Recognition of a YokE-like PH domain by a designed minibinder

The target is a YokE-like PH domain-containing protein from Terrisporobacter.

Target sequence, possibly one domain of the protein: MKLCHFNYFLKENEKITFFTECKLKSITAFDILDTEGLLLASDRRLIFCKLIGDHPHLLQSYEYKYISSCCIKENGDDIYLYMKYNGDPIKIMGLDKPIYEDIINFISSGDKVNYNAL

Starting minibinder sequence: MKFKRRLSLPEVIFYVRRVKSKIKRAKAKIKYLGFDKEEDLKTLKKRRQELKELAEQIEKLSPEDQKKALKEHNKAMAAQLEAADEFKAKEAAQ

All structures and binding outcomes here are predictions about the interface, and no experiment supports them.

The first step makes L70Y and K71M in binder helix 3 and is predicted to be severely damaging. In the starting design, L70 rests against target I52, H55 and H57, and K71 against target Y8. The variant cannot be placed reliably on the target. Tyrosine may be too bulky for the leucine's site, though either edit could be responsible. The starting design remains the running best.

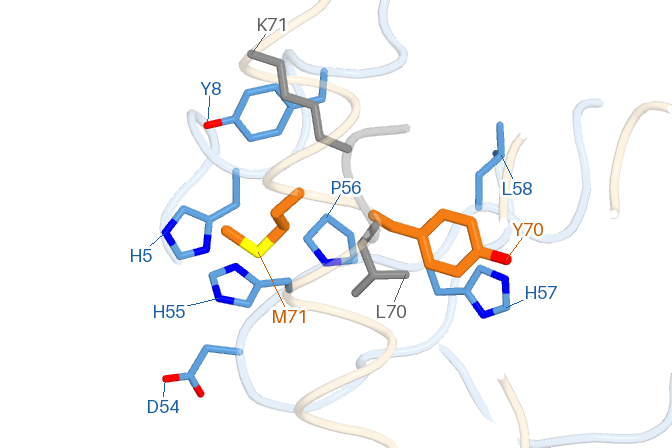
L70Y and K71M on the earlier pose near target Y8, H55 and H57, with old side chains gray, new ones orange and target residues blue. The close-ups each come from a single predicted structure, whose polar contacts are dashed; the text follows the consensus of the predictions, so the two can differ.

R48K in helix 2, paired with K88L in helix 3, is predicted to diminish binding sharply. Lysine keeps the salt bridge to target D31 but lacks arginine's hydrogen bond to the backbone of target L59. Leucine still lies against target F30 and N86 but cannot pair with target D88. Binder Q66 also leaves target I52, and binder D85 loses its hydrogen bond to target N86. Retained packing apparently does not make up for these losses, and both edits are dropped.

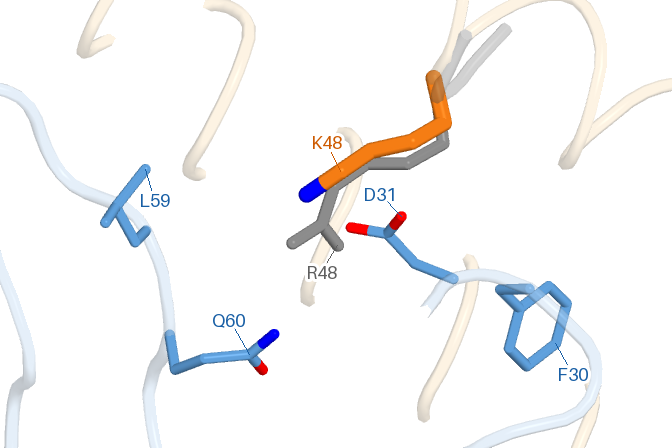
R48K beside target D31 and L59.

The next step combines L44I and K45E in helix 2, with a strongly damaging predicted effect. Both original residues touch target F30. Isoleucine still does, whereas glutamate only grazes target A29 and F30, and binder N74 no longer packs against target L58. A shorter, acidic side chain may cover this nonpolar loop poorly, although the isoleucine could share the blame.

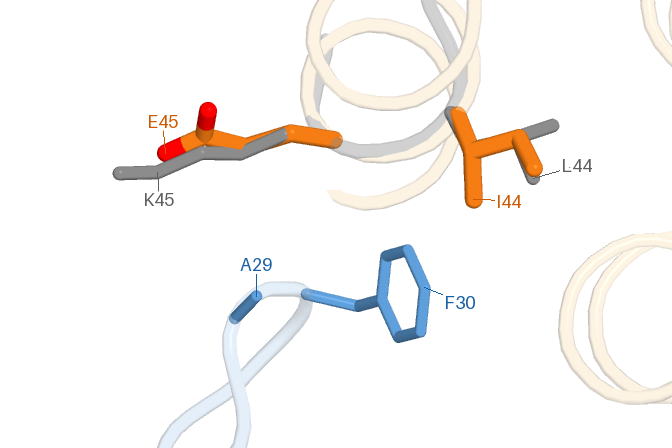
L44I and K45E beside target A29 and F30.

When K45E accompanies K88Q, predicted binding is greatly diminished. In the running best, both lysines lean on target F30, and K88 forms a salt bridge with target D88. The variant has no dependable placement. Lysine's long hydrocarbon stem and charged tip may both matter around these target loops.

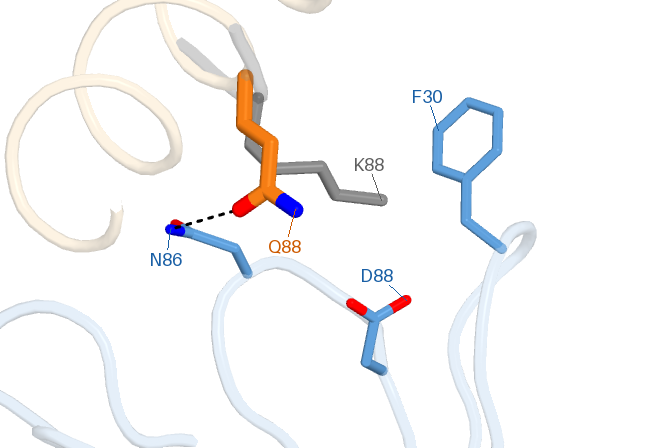
K88Q near target F30, N86 and D88.

K52Y in helix 2 and K67L in helix 3 are together predicted to be very damaging. Binder K52 pairs with target D31 and hydrogen bonds to the backbone of target I32, while K67 touches target H55. The new contacts are uncertain, but a neutral tyrosine cannot replace the salt bridge, which offers one plausible explanation.

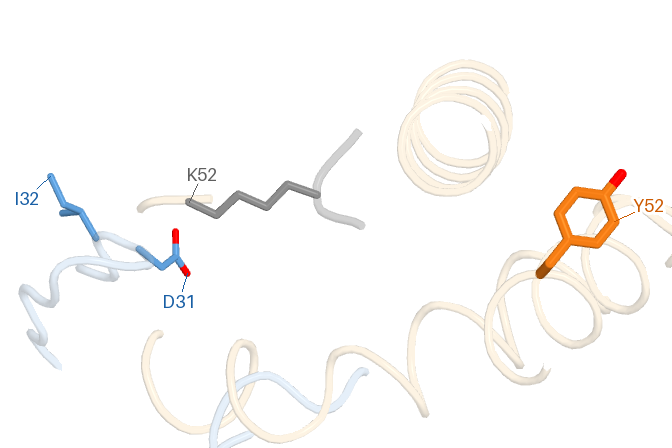
K52Y, overlaid on the earlier pose, near target D31 and I32.

With A55S in helix 2 and D85E in helix 3, binding is predicted to diminish steeply. Binder A55 only skims target I52 and H57. Binder D85 packs against target Y66 and Y85 and hydrogen bonds to Y85 and N86, despite the like charge of target E63 nearby. No trustworthy arrangement emerges for the variant. Glutamate's extra carbon might misalign those bonds, but its effect cannot be separated from that of serine.

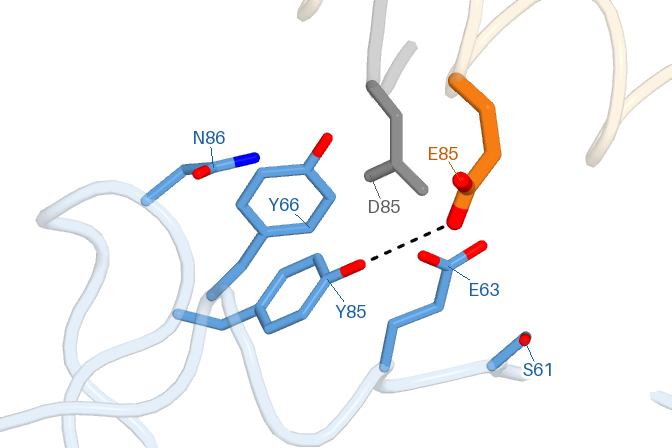
D85E among target E63, Y66, Y85 and N86.

Combining R48K with N74H, in helix 3, is predicted to do severe damage. Binder N74 sits against target F9 and L58 and hydrogen bonds to the backbone of target P56 and L58. Binder R48 reaches the same strand at target L59. The variant's position is unresolved, perhaps because both edits disturb groups that recognize this stretch of backbone.

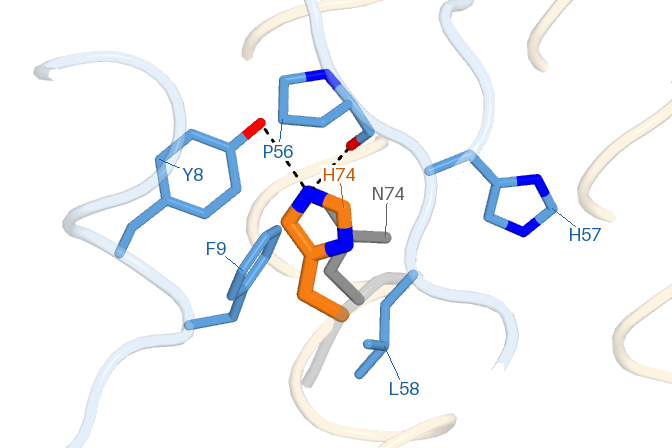
N74H near target F9, P56 and L58.

Another step introduces E59F in helix 2 and D85K in helix 3, and is predicted to diminish binding greatly. Binder E59 originally lies against target I52, and neither replacement can be located with confidence. Lysine might seem a natural partner for target E63, but any relief of repulsion could be outweighed by losing aspartate's hydrogen bonds or by having to accommodate the phenylalanine.

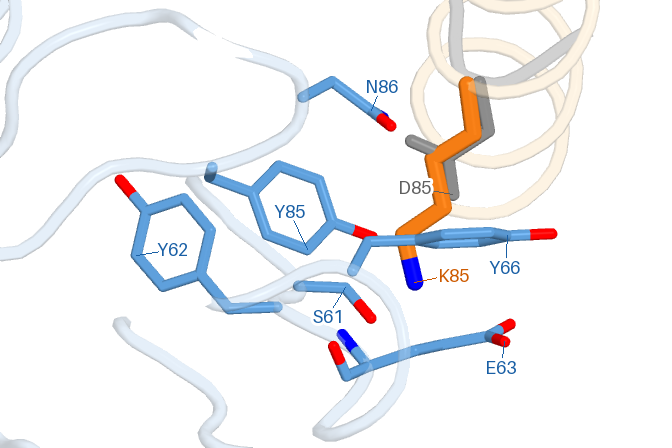
D85K, overlaid on the earlier pose, near target E63, Y85 and N86.

For R48N with K52I, the prediction is highly damaging. The original residues stand a turn apart on helix 2, and both form salt bridges with target D31. The variant finds no clear seat on the target, consistent with this aspartate needing positive partners.

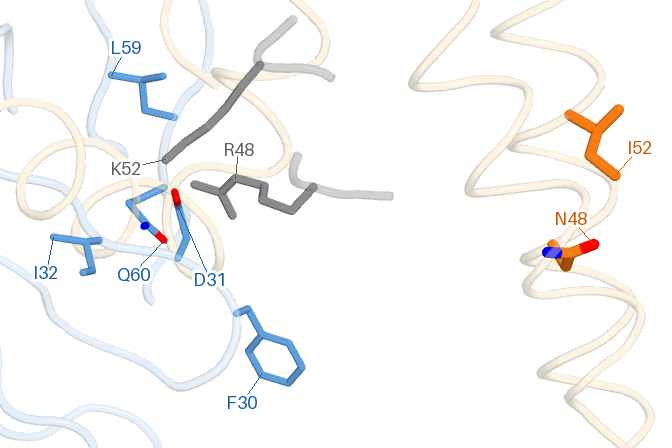
R48N and K52I, overlaid on the earlier pose, near target D31, I32 and L59.

R48Y together with M77G, in helix 3, is predicted to diminish binding drastically. In the running best, R48 pairs with target D31 and M77 covers target L58 and L59. The variant yields no reliable complex. Tyrosine removes a charge, while glycine removes a nonpolar side chain and tends to loosen helices, so either could account for the result.

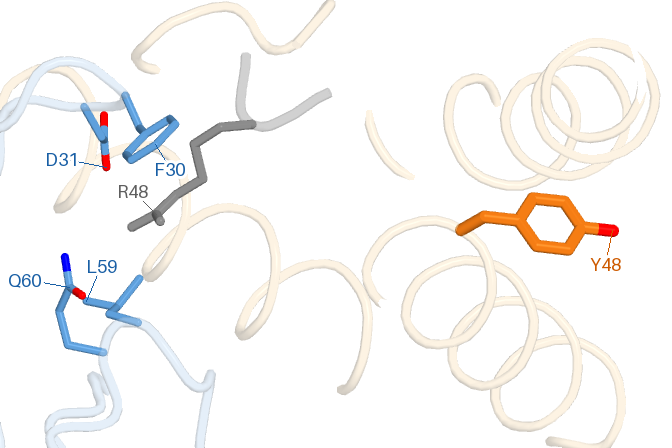
R48Y, overlaid on the earlier pose, near target D31 and L59.

The pair K52E and N74V is predicted to be damaging. The binder adopts a different pose, in which neither new residue keeps a consistent contact with the target. In the old arrangement, glutamate would face the like charge of target D31, and valine's side chain could not hydrogen bond to the target backbone, which may explain the move.

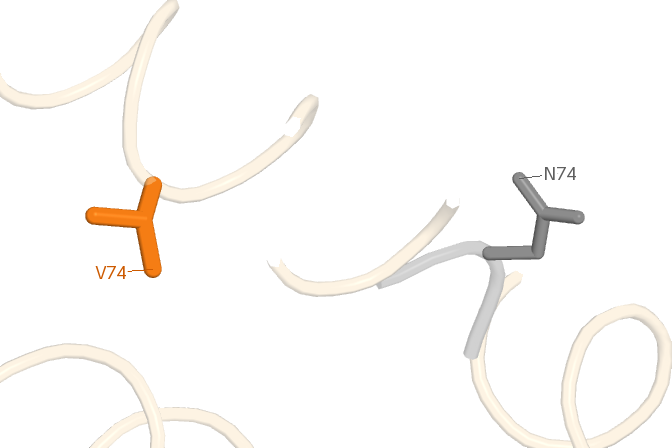
N74V, with the old binder laid onto the new pose and no target residue near enough to draw.

Making L81K and D85L in helix 3 greatly diminishes predicted binding. Binder L81 lies across target L58, Q60 and S61, a turn away from the hydrogen bonds of binder D85. Where the variant sits is unclear. The edits put a charge at a packing site and a hydrocarbon at a polar site, and both are plausible mismatches.

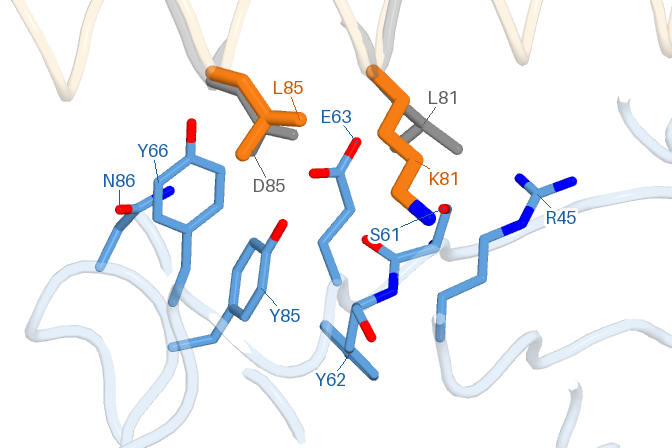
L81K and D85L, overlaid on the earlier pose, near target S61, E63, Y85 and N86.

K71Q and N74L, both in helix 3, are predicted to diminish binding. Glutamine stays against target Y8 and adds a hydrogen bond to it. Leucine fits against target F9, H57 and L58 but gives up the bonds to the backbone of P56 and L58. The added contacts seem not to repay that loss, and the running best is unchanged.

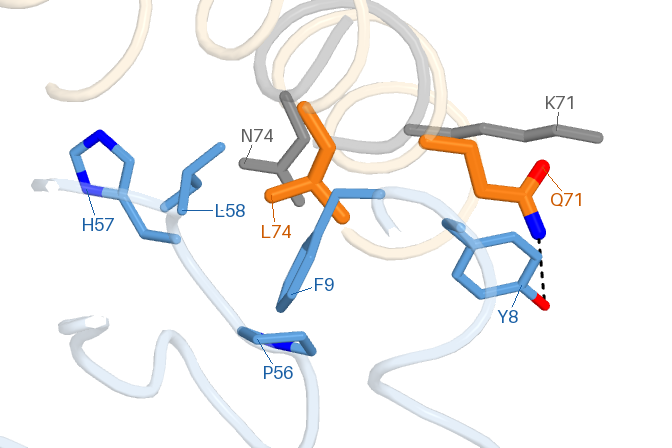
K71Q and N74L near target Y8, F9, H57 and L58.

A step joining H73Y to L81K in helix 3 is predicted to be severely damaging. Binder H73 originally rests on target H57, and the variant cannot be positioned with any assurance. Both variants carrying L81K fare badly, suggesting that the target strand around L58 and S61 disfavors lysine, although that edit is never tested alone.

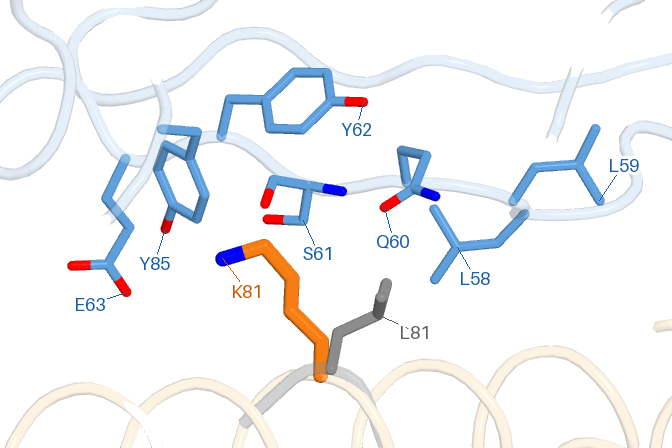
L81K, overlaid on the earlier pose, near target L58, Q60 and S61.

With A55E and K88M, predicted binding diminishes sharply. Glutamate gains packing and a hydrogen bond at target H57. Methionine preserves contact with target F30 and N86 but forfeits the salt bridge to target D88. Elsewhere, binder E59 and Q66 leave target I52, and binder N74 loses its packing against target L58. The local gain appears to come at the expense of the wider fit.

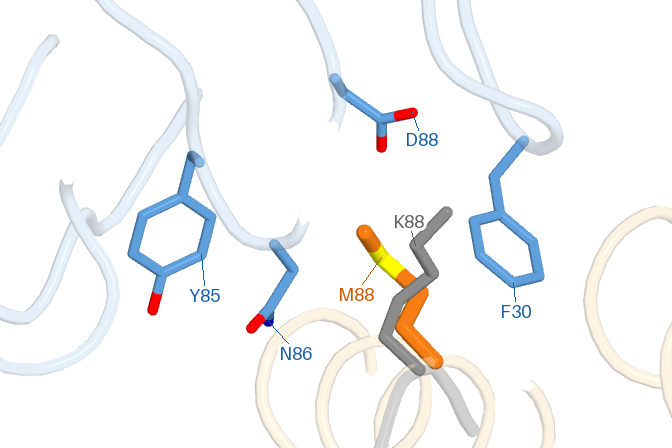
K88M near target F30, N86 and D88.

F87Y and A89L, toward the end of helix 3, are predicted to be advantageous. Tyrosine lies against target F30 as phenylalanine does. Binder A89 has no lasting target contact, whereas leucine reaches target Y66. This added nonpolar contact with an aromatic ring is a likely source of the gain, though the two edits are not separated. Both are carried forward into a new running best.

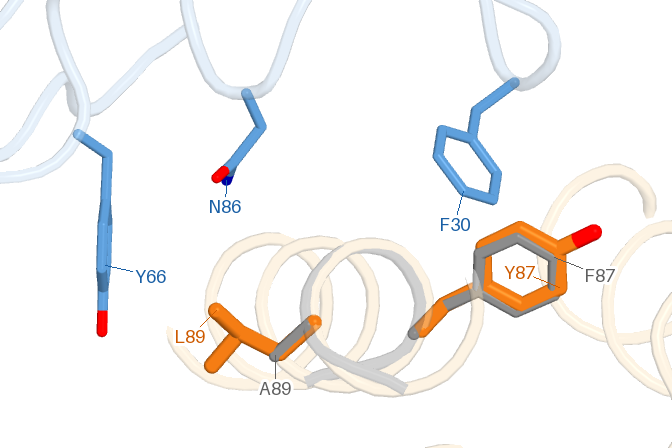
F87Y and A89L near target F30, Y66 and N86.

On that background, K52T with N74E is predicted to be strongly damaging. Threonine loses the salt bridge to target D31 and finds no stable substitute. Glutamate touches target Y8 and F9 but makes neither of asparagine's backbone hydrogen bonds, and binder M77 slips off target L59. Unlike an amide, a carboxylate cannot donate a hydrogen bond, which may make it a poor partner for this strand. Neither edit is kept.

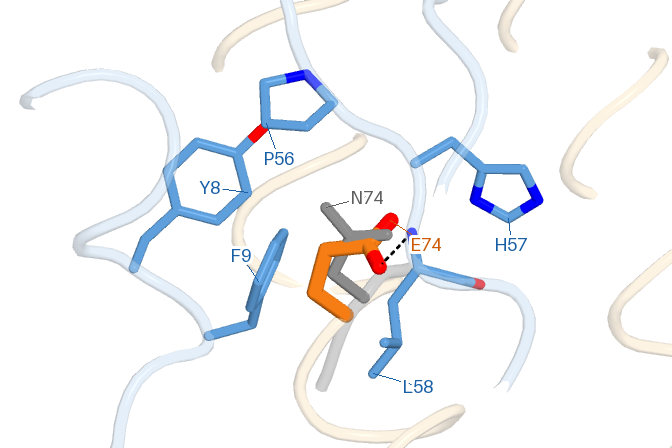
N74E near target Y8, F9, P56 and L58.

M77L and L81F in helix 3 are predicted to diminish binding. Leucine keeps methionine's contact with target L58 but not with L59. Phenylalanine picks up target L59 in addition to L58, Q60 and S61. Since the same target residues remain covered, the contacts do not readily explain the decline. The running best stands.

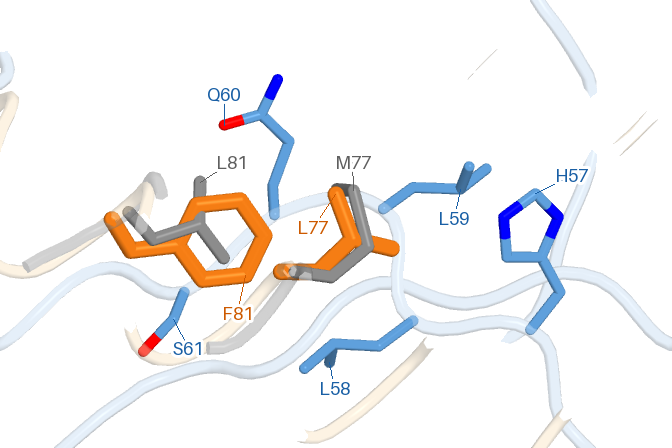
M77L and L81F along target L58, L59, Q60 and S61.

K45R in helix 2, with the reversion Y87F in helix 3, is predicted to boost binding greatly. Where lysine leans on target F30, arginine hydrogen bonds to the backbone of target A29. The restored phenylalanine keeps the contact with target F30. Arginine's long reach and donor groups may suit this loop in a way that glutamate does not, but removing the tyrosine hydroxyl could also contribute. Both edits are kept.

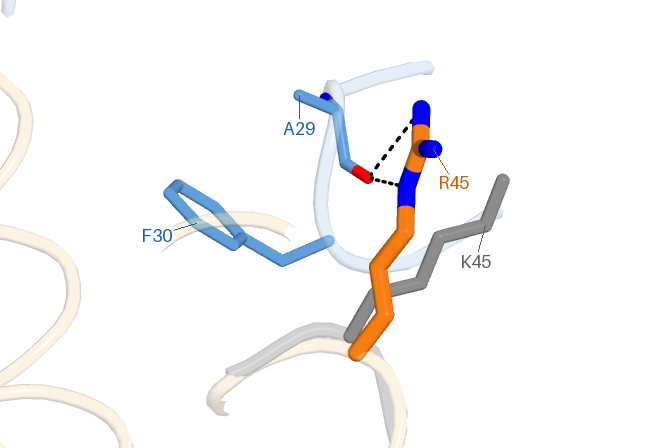
K45R beside target A29 and F30.

This variant is the best design overall and is predicted to bind far better than the starting design, from which it differs only by K45R and A89L. Its interface is modelled with confidence.

Final sequence: MKFKRRLSLPEVIFYVRRVKSKIKRAKAKIKYLGFDKEEDLKTLRKRRQELKELAEQIEKLSPEDQKKALKEHNKAMAAQLEAADEFKLKEAAQ

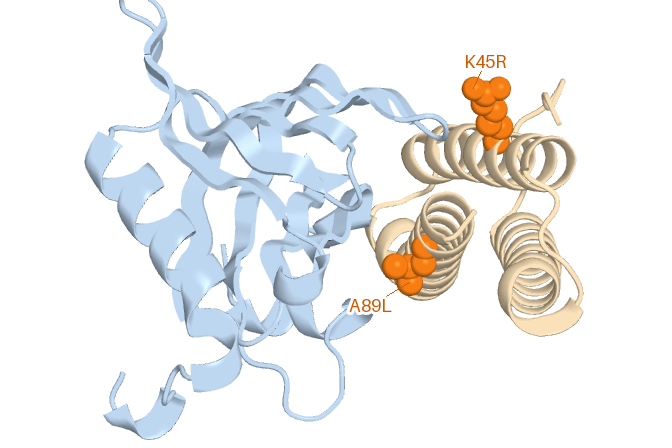
The whole final complex, with the target pale blue, the binder pale orange and the side chains from K45R and A89L as orange spheres.

For this target, the predictions favor two helices that combine precise polar contacts with nonpolar packing. Binder R48 and K52 supply positive charge to target D31, and binder K88 does so for target D88. Position 74 is best served by asparagine's small amide, bonded to the backbone of target P56 and L58, and position 85 by aspartate, bonded to target Y85 and N86. The favored design also has arginine at 45, reaching the backbone of target A29.

Around these sites, binder L41, L44, A84 and F87 gather about target F30. Binder L70 covers target I52, H55 and H57, binder M77 and L81 follow the target strand from L58 to S61, and leucine at 89 extends the packing to target Y66.

The predictions disfavor removing the paired positive charges, placing acids at binder 45, 52 or 74, putting lysine at 81, and exchanging backbone hydrogen bonds for extra packing. Because every step changes two residues, these single-position preferences are inferences. Taken together, they favor preserving the center of the interface and adding contacts at its edges.